Client: The target is a Thoeris anti-defense Tad2 family protein from Bacilli: MTFGKAFELIKGDGTLKMRLPFWHKNTYVNFAVDYFTSAYLVVHSDKGIVPWTPTYPEMFSDEWEVSQMEKD

My starting nanobody, numbered sequentially along the chain, is: EVQLVESGGGVVQPGGSLRLSCVASRIIFGIYNMAWYRQTPGNQRDWLATIMSDGSTYYADSVKGRFTVSRDNAKNTVYLQMNSLRPEDTALYYCRDYNYGYWGQGTLVTVSS

In silico complex, binder last:
């Protein structure tokens, strides 16, 4: 799916994540909300969780996948 | 405030079909992204399907090819057509509005042999 459709899905549900197929298997993006209720994107990876912004190749990709995060 | 009412749940045999309905009230134009979820006791709500305001649809892998989400904007209604039902589909089914994030009360689906 496109970036825009994936973004709309995860924006509507904080338990959803999006990723590109060639990313490391544990790398994904979801929404986070700060203490002041501002929403932003974070990337989860083996190196931790940090704020994320898409690159242009990522924004124009049609290969985005959405799934629900495991409760573990 | 938005009010969501699910209906169409019931008891069905494995391999059977069921159509759920979700009527949304107080939505001007009925142009919201809508989604279906299900829940079993002690577990998080599982996302099943989303229908976007433009009519595009997205499905969880567990239900893709078996479930179909659709909408009738004139009736402020979203449907979930469930085919090839399995015992593991037994759950309380919810619709959700992405604009306000409200949940309905749910409708129970039981798939038993």
């Amino acid at each position: 799916m496109t970036f825009g459709k994936a973004f709309e899905l995860i924006k509507g549900d904080g338990t959803l994540k999006m990723r590109l197929p060639f990313w490391h298997k544990n790398t994904y993006v979801n929404f986070a909300v700060d203490y002041f209720t501002s929403a932003y994107l974070v990337v989860h990876s083996d190196k931790g969780i940090v704020p994320w912004t898409p690159t242009y190749p990522e924004m124009f990709s049609d290969e985005w996948e959405v799934s629900q995060m495991e409760k573990d | 405030e938005v009010q969501l009412v699910e209906s169409g749940g019931g008891v069905v045999q494995p391999g059977g079909s069921l159509r759920l309905s979700c009527v949304a009230s107080r939505i001007i134009f009925g142009i919201y992204n809508m989604a279906w979820y299900r829940q079993t006791p002690g577990n998080q709500r599982d996302w099943l399907a989303t229908i976007m305001s433009d009519g595009s649809t997205y499905y969880a892998d567990s239900v893709k090819g078996r479930f179909t989400v659709s909408r009738d904007n004139a009736k402020n209604t979203v449907y979930l057509q469930m085919n090839s039902l399995r015992p593991e589909d037994t759950a309380l089914y919810y619709c959700r509005d992405y604009n306000y994030g409200y949940w309905g009360q749910g409708t129970l689906v039981t798939v038993s042999s």

Consultant: Every structure and change in binding we discuss is computed, not measured.

Client: The first mutant takes the binder's Ser56 to Asp and Tyr98 to Phe. Ser56 in CDR2 only grazes the target's Lys5, while Tyr98 in CDR3 rests on its Leu9 and Gly12. Is this a predicted upgrade for binding?

Consultant: Yes, it's an upgrade, and becomes the template for further replacements. Asp56 forms a salt bridge with the target's Lys5, and Phe98 keeps the old packing while adding the target's Asp13. Pairing opposite charges plausibly helps, though either replacement could be responsible.

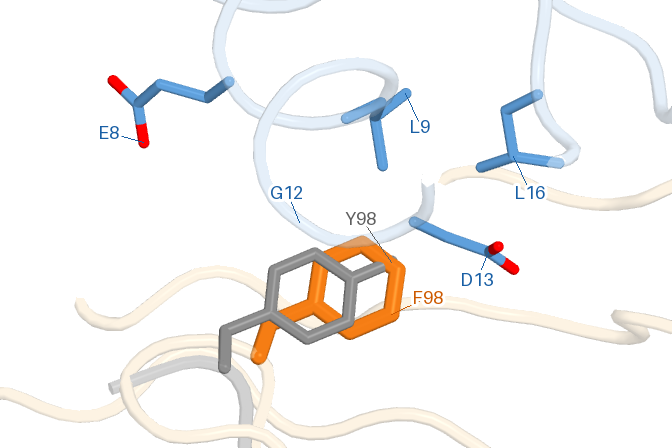
Tyr98 to Phe, with the old side chain gray, the new one orange, and target residues including Leu9, Gly12 and Asp13 blue. In every panel, a dashed line is a polar contact in that particular model; the discussion ignores those that don't recur across predictions.

Client: Take Thr50 to Asp and Arg96 to Ile. Thr50 in CDR2 touches the target's Leu9, and Arg96 in CDR3 hydrogen-bonds to its Gly12 backbone. True or false: this would cost predicted binding.

Consultant: True, a great deal is lost, and no reliable complex emerges. Aspartate probably suits a greasy leucine poorly, and isoleucine's side chain cannot donate a hydrogen bond.

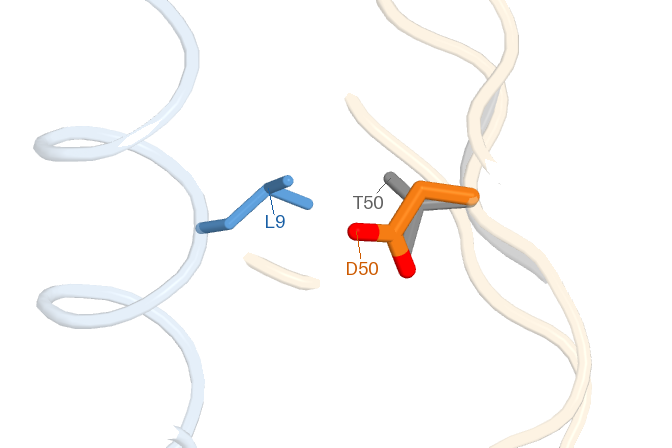
Thr50 to Asp, overlaid on the template's pose, beside the target's Leu9.

Client: Asp54 and Asp56 in CDR2 both form salt bridges with the target's Lys5. With Asp54 to Gly and Asp56 to Trp, would the modelled grip loosen?

Consultant: Yes, sharply, leaving the binder's placement uncertain. Neither new residue is charged, so the likely problem is that the lysine loses both acidic partners.

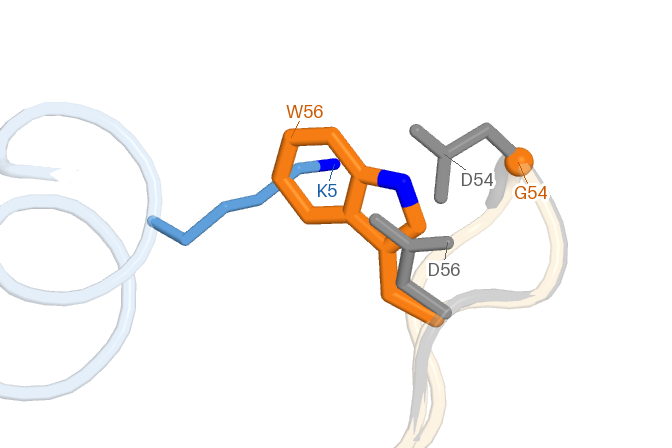
Asp54 to Gly and Asp56 to Trp, overlaid on the template's pose, near the target's Lys5.

Client: Classify the predicted effect of Asn33 to Val with Phe98 to Leu. Asn33 in CDR1 hydrogen-bonds to the target's Glu8, and Phe98 covers its Leu9, Gly12 and Asp13.

Consultant: Strongly affinity-reducing, with no dependable binding arrangement. Valine gives up the polar contact, and leucine may cover this patch less well than a flat ring.

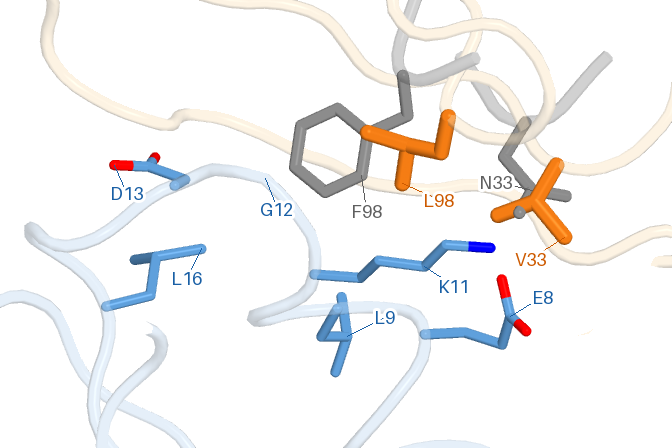
Asn33 to Val and Phe98 to Leu, with the target's Glu8, Leu9, Gly12 and Asp13.

Client: Would Tyr58 to Ile with Phe98 to Ile likely compromise the predicted hold? Tyr58 in CDR2 lies against the target's Met1, Lys5 and Leu9, and Phe98 also contacts that leucine.

Consultant: Yes, severely, and the binder finds no convincing position. Two rings around the target's Leu9 disappear together, which suggests that shape matters here as well as hydrophobicity.

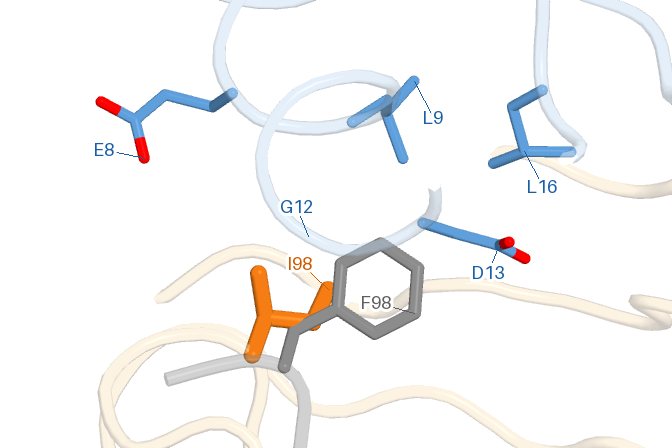
Phe98 to Ile, with the target's Leu9, Gly12 and Asp13.

Client: How would Asn33 to Thr, Asp54 to Phe and Phe98 to Leu change the predicted interaction? The old residues engage the target's Glu8, its Lys5, and the patch around its Leu9, respectively.

Consultant: They would weaken it greatly, and the docking is unresolved. A charge pair and a ring are removed, and threonine may not reach the glutamate, so the causes cannot be separated.

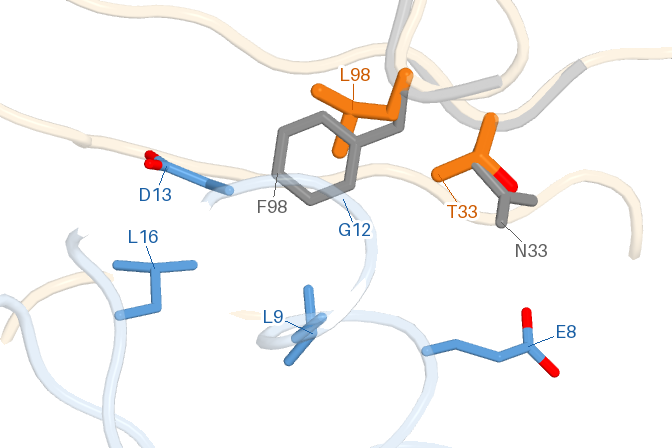
Asn33 to Thr and Phe98 to Leu, overlaid on the template's pose, near the target's Glu8, Leu9 and Gly12.

Client: Is Tyr58 to Phe with Phe98 to His a predicted upgrade? Tyr58 contacts the target's Met1, Lys5 and Leu9, and Phe98 its Leu9, Gly12 and Asp13.

Consultant: Yes, and this mutant becomes the template. Phe58 keeps the same partners without the hydroxyl. His98 no longer packs against the target's Asp13, but stays on its Leu9 and Gly12 and adds a hydrogen bond to the Leu9 backbone. A ring that both packs and bonds may explain the gain, though it isn't tried alone.

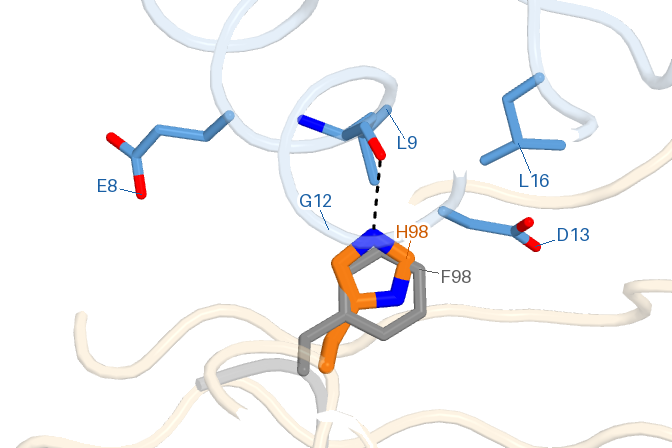
Phe98 to His, with the target's Leu9, Gly12 and Asp13.

Client: Consider Met52 to Val, Asp54 to Arg and Phe58 to Leu. Met52 in CDR2 leans on the target's Lys5 and Leu9, Asp54 pairs with that lysine, and Phe58 touches both plus its Met1. True or false: predicted binding suffers.

Consultant: True, heavily, and no trustworthy structure results. Arginine probably repels the lysine, while valine and leucine offer less packing surface.

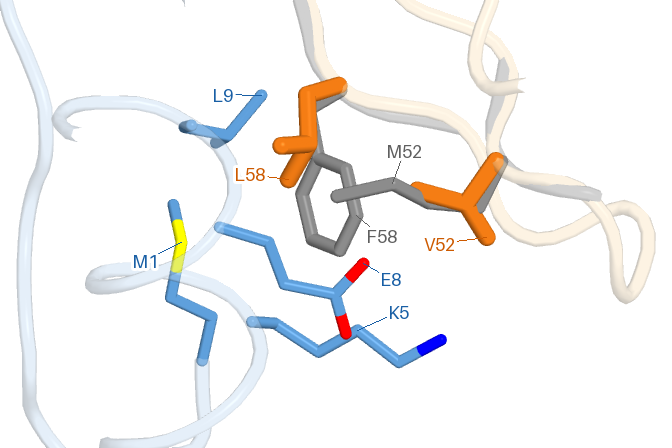
Met52 to Val and Phe58 to Leu, overlaid on the template's pose, with the target's Met1, Lys5 and Leu9.

Client: Met52 packs against the target's Lys5 and Leu9, and His98 bonds to its Leu9 backbone. Would Met52 to Glu with His98 to Val lose grip in the prediction?

Consultant: Yes, much of it, and the binder's position is in doubt. Glutamate might attract the lysine but would bring charge beside the leucine, and valine supplies neither a ring nor a side-chain hydrogen bond.

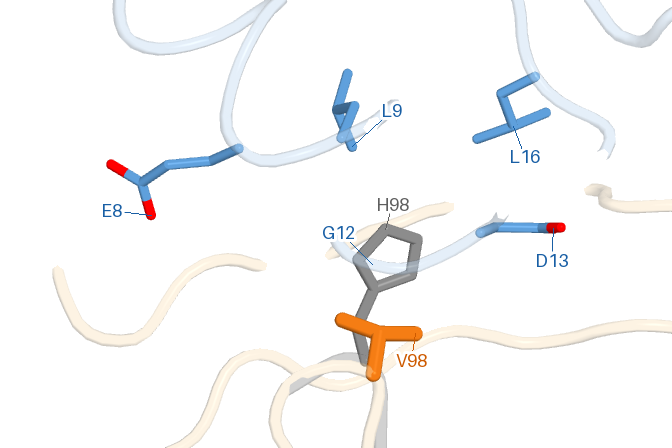
His98 to Val, overlaid on the template's pose, near the target's Leu9 and Gly12.

Client: How do the predictions classify Asp54 to Asn with Arg96 to Gly? Asp54 pairs with the target's Lys5, and Arg96 bonds to its Gly12 backbone.

Consultant: Strongly affinity-reducing, with no credible docking. Asparagine keeps aspartate's shape without its charge, and glycine removes the side chain entirely. Either lost polar contact could account for it.

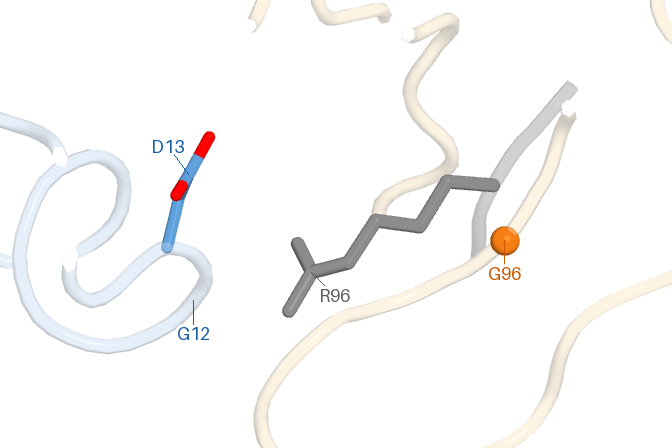
Arg96 to Gly, beside the target's Gly12 and Asp13.

Client: Would Asn33 to Tyr with Met52 to Gln compromise the expected hold? Asn33 bonds to the target's Glu8, and Met52 sits against its Lys5 and Leu9.

Consultant: Yes, badly, and the complex cannot be placed with confidence. Tyrosine may crowd the glutamate, and glutamine makes a hydrophobic contact polar.

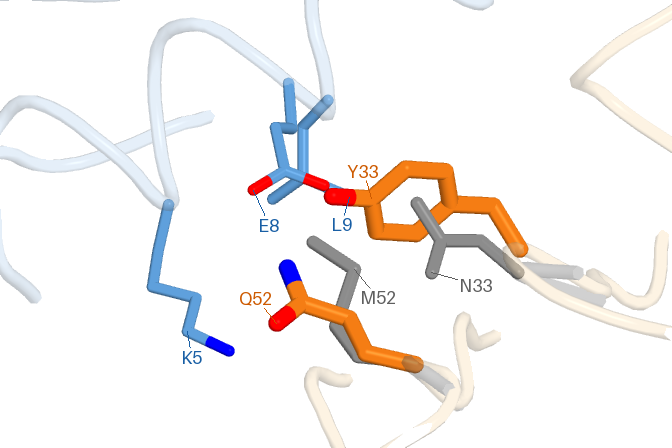
Asn33 to Tyr and Met52 to Gln, overlaid on the template's pose, with the target's Lys5, Glu8 and Leu9.

Client: What would Phe58 to Leu with His98 to Arg do to the modelled interaction? Phe58 covers the target's Met1, Lys5 and Leu9, and His98 meets its Leu9 and Gly12.

Consultant: Weaken it greatly, with no clear binding mode. Both rings flanking the target's Leu9 go again, and a smaller leucine and a flexible arginine may fit less snugly.

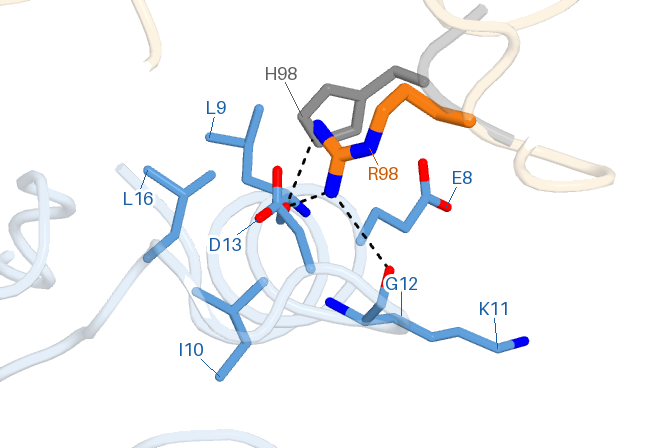
His98 to Arg, with the target's Glu8, Leu9, Lys11 and Gly12.

Client: Take Ile28 to Ser, Met52 to Phe and Tyr100 to Glu. Ile28 in CDR1 and Tyr100 in CDR3 have no lasting target contact, while Met52 touches the target's Lys5 and Leu9. Is this a predicted upgrade?

Consultant: Yes, and all three enter the template. Phe52 packs against the target's Lys5, Glu8 and Leu9, although the binder's Asn33 loses its bond to Glu8. The broader ring may cover this helix better. Ser28 and Glu100 still make no consistent contact, but could contribute indirectly.

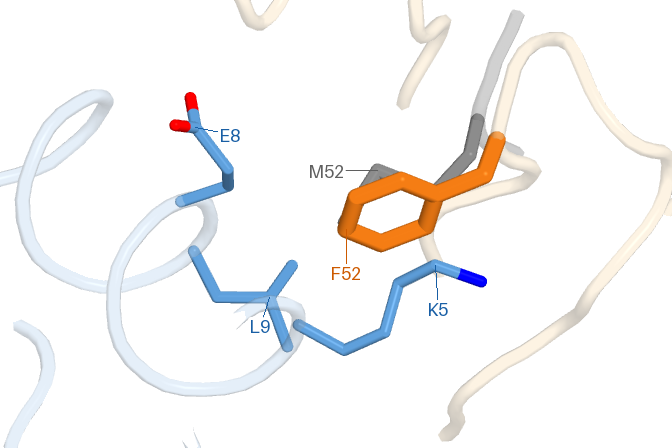
Met52 to Phe, with the target's Lys5, Glu8 and Leu9.

Client: Arg96 and His98 bond to the target's backbone at Gly12 and Leu9, respectively. True or false: Arg96 to Lys with His98 to Arg would cost predicted binding.

Consultant: True, and the loss is large. Arg98 bonds to the target's backbone at Glu8, Leu9 and Lys11, but no longer packs as histidine does, and Lys96 hardly reaches its Gly12. In the framework, Asp46 gains a salt bridge with the target's Lys71, while Arg45 loses its backbone bond to the target's Gln68. The new polar contacts apparently don't repay what is lost.

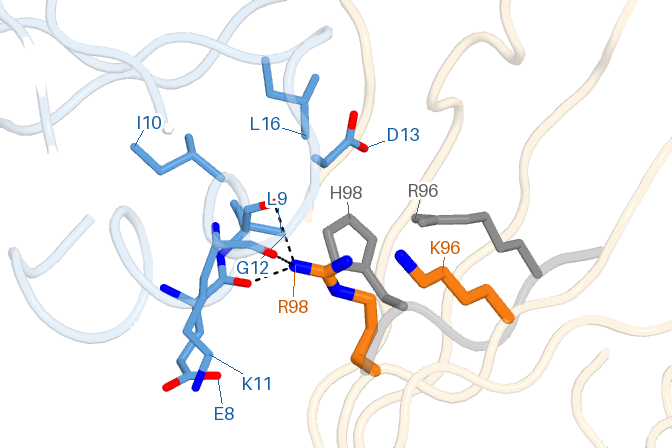
Arg96 to Lys and His98 to Arg, with the target's Glu8, Leu9, Lys11 and Gly12.

Client: Would Phe58 to Glu, Arg96 to Lys and His98 to Tyr loosen the computed grip? Phe58 touches the target's Met1, Lys5 and Leu9, while Arg96 and His98 bond to its backbone.

Consultant: Yes, greatly. Glu58 keeps the target's Met1 and Leu9 but loses its Lys5. Lys96 preserves the bond to the target's Gly12, and Tyr98 packs without histidine's hydrogen bond. The binder's Asn33 regains its bond, and Asp56 packs closer to the lysine. Charge against hydrophobic residues and the missing histidine bond are both plausible causes.

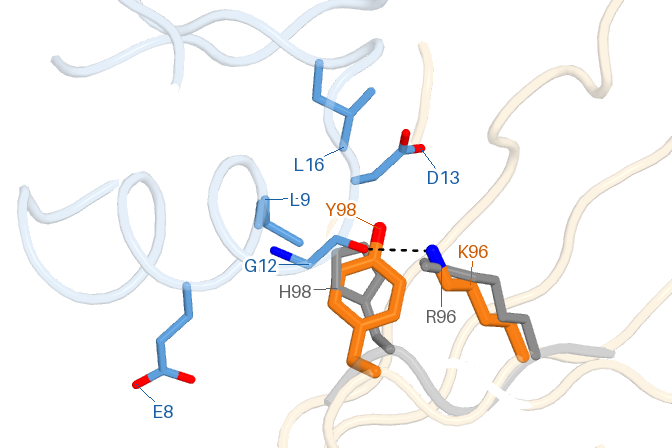
Arg96 to Lys and His98 to Tyr, with the target's Leu9, Gly12 and Asp13.

Client: Classify the predicted effect of Phe52 to Asp, Asp56 to Glu and His98 to Val. Phe52 spans the target's Lys5, Glu8 and Leu9, Asp56 pairs with the lysine, and His98 bonds to the leucine's backbone.

Consultant: Strongly affinity-reducing, and no pose can be trusted. Two rings are lost, and Asp52 may repel the target's Glu8.

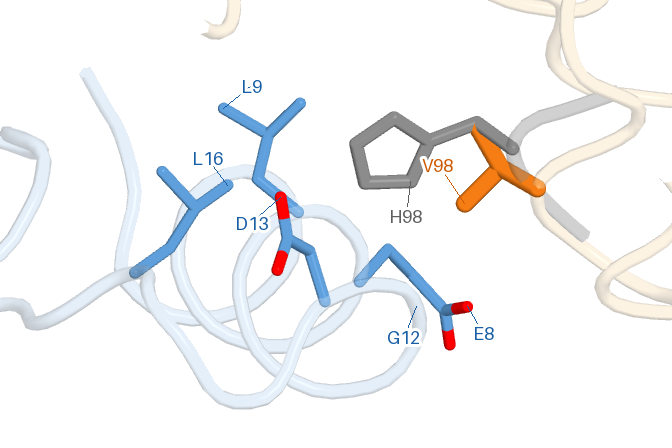
His98 to Val, near the target's Leu9 and Gly12.

Client: Asp56 forms a salt bridge with the target's Lys5, and His98 bonds to its Leu9 backbone. Would Asp56 to Ser with His98 to Phe compromise the predicted hold?

Consultant: Yes, it likely would. Ser56 manages only a hydrogen bond to the lysine. Phe98 packs against the target's Leu9, Gly12 and Asp13 without the backbone bond, and the binder's Phe58 slips off Leu9. This fits the idea that the salt bridge, the histidine bond or both are useful.

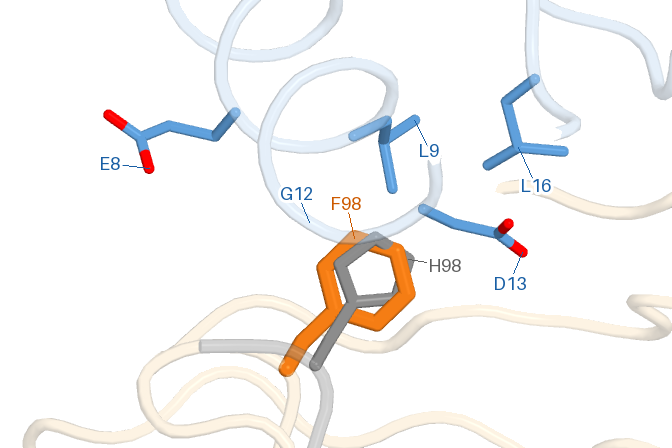
His98 to Phe, with the target's Leu9, Gly12 and Asp13.

Client: How would Asp56 to Gln with Arg96 to His change the predicted interaction? The old residues engage the target's Lys5 and its Gly12 backbone.

Consultant: They would weaken it. Gln56 merely rests against the lysine, and His96 only brushes the glycine. The binder's Asn33 recovers its bond to the target's Glu8, but Phe58 loses the target's Leu9. Glutamine lacks the charge, and histidine probably lacks the reach.

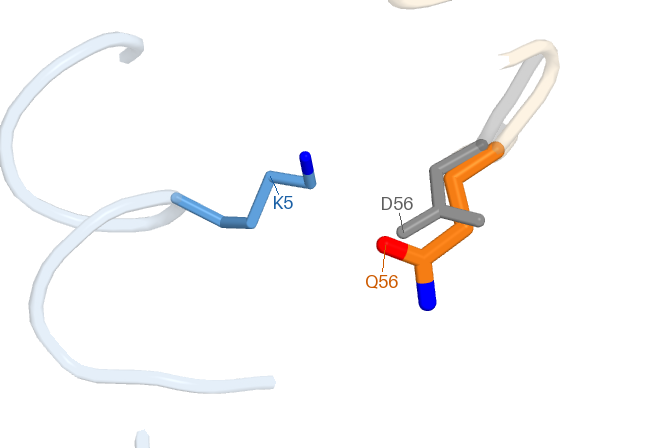
Asp56 to Gln, beside the target's Lys5.

Client: Is Asp56 to Glu with Phe58 to Leu a predicted upgrade? Asp56 pairs with the target's Lys5, and Phe58 contacts its Met1, Lys5 and Leu9.

Consultant: No, it's a large downgrade. Glu56 keeps the salt bridge and adds packing, but Leu58 touches the target's Met1 and Val66, abandoning its Lys5 and Leu9. The binder's Phe52 loses the target's Glu8, while Asn33 bonds to it again. The lost ring is the likelier cause, though the longer acid may contribute.

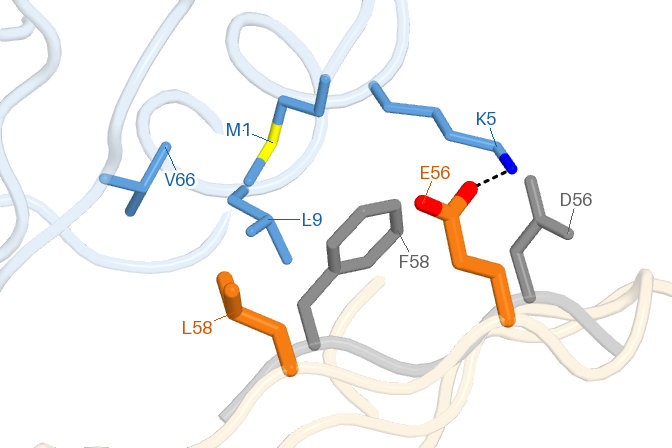
Asp56 to Glu and Phe58 to Leu, with the target's Met1, Lys5, Leu9 and Val66.

Client: Which design is best overall?

Consultant: The template carrying Ser28, Phe52, Asp56, Phe58, His98 and Glu100. It has a confidently modelled interface and far better predicted binding than the start: EVQLVESGGGVVQPGGSLRLSCVASRISFGIYNMAWYRQTPGNQRDWLATIFSDGDTFYADSVKGRFTVSRDNAKNTVYLQMNSLRPEDTALYYCRDHNEGYWGQGTLVTVSS

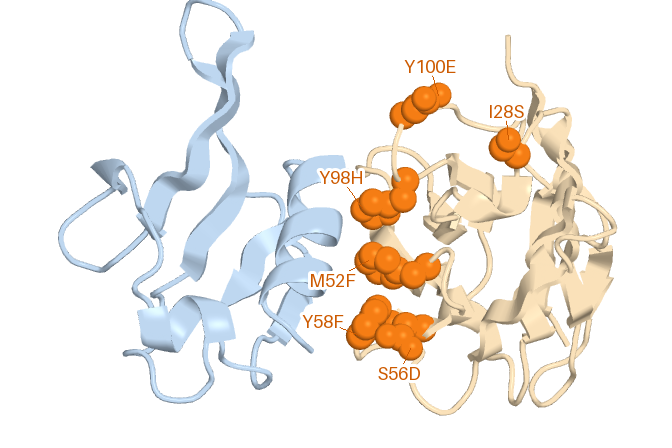
The final complex, with the target pale blue, the binder pale orange, and side chains that differ from the start as orange spheres.

Client: What does this target want from a binder?

Consultant: The predictions favor close cover of the target's helix from Lys5 to Gly12. On the binder, that means phenylalanines at 52 and 58 with Thr50 around the target's Leu9, and aspartates at 54 and 56 for its Lys5. They also favor His98, which packs and bonds to the target's backbone, and the long Arg96 reaching its Gly12.

The binder's framework, left unchanged throughout, carries the rest. Tyr37 engages the target's Asp13 and Trp47 its Leu16, while Gly42, Gln44, Arg45 and Trp47 hydrogen-bond along its Gln68, Met69 and Lys71.

The predictions disfavor branched aliphatic residues at 52, 58 or 98, acids beside the target's Leu9, removing the charges around its Lys5, and replacing Arg96. Every mutant combines replacements, so these preferences are inferred from patterns and none is established for a single position.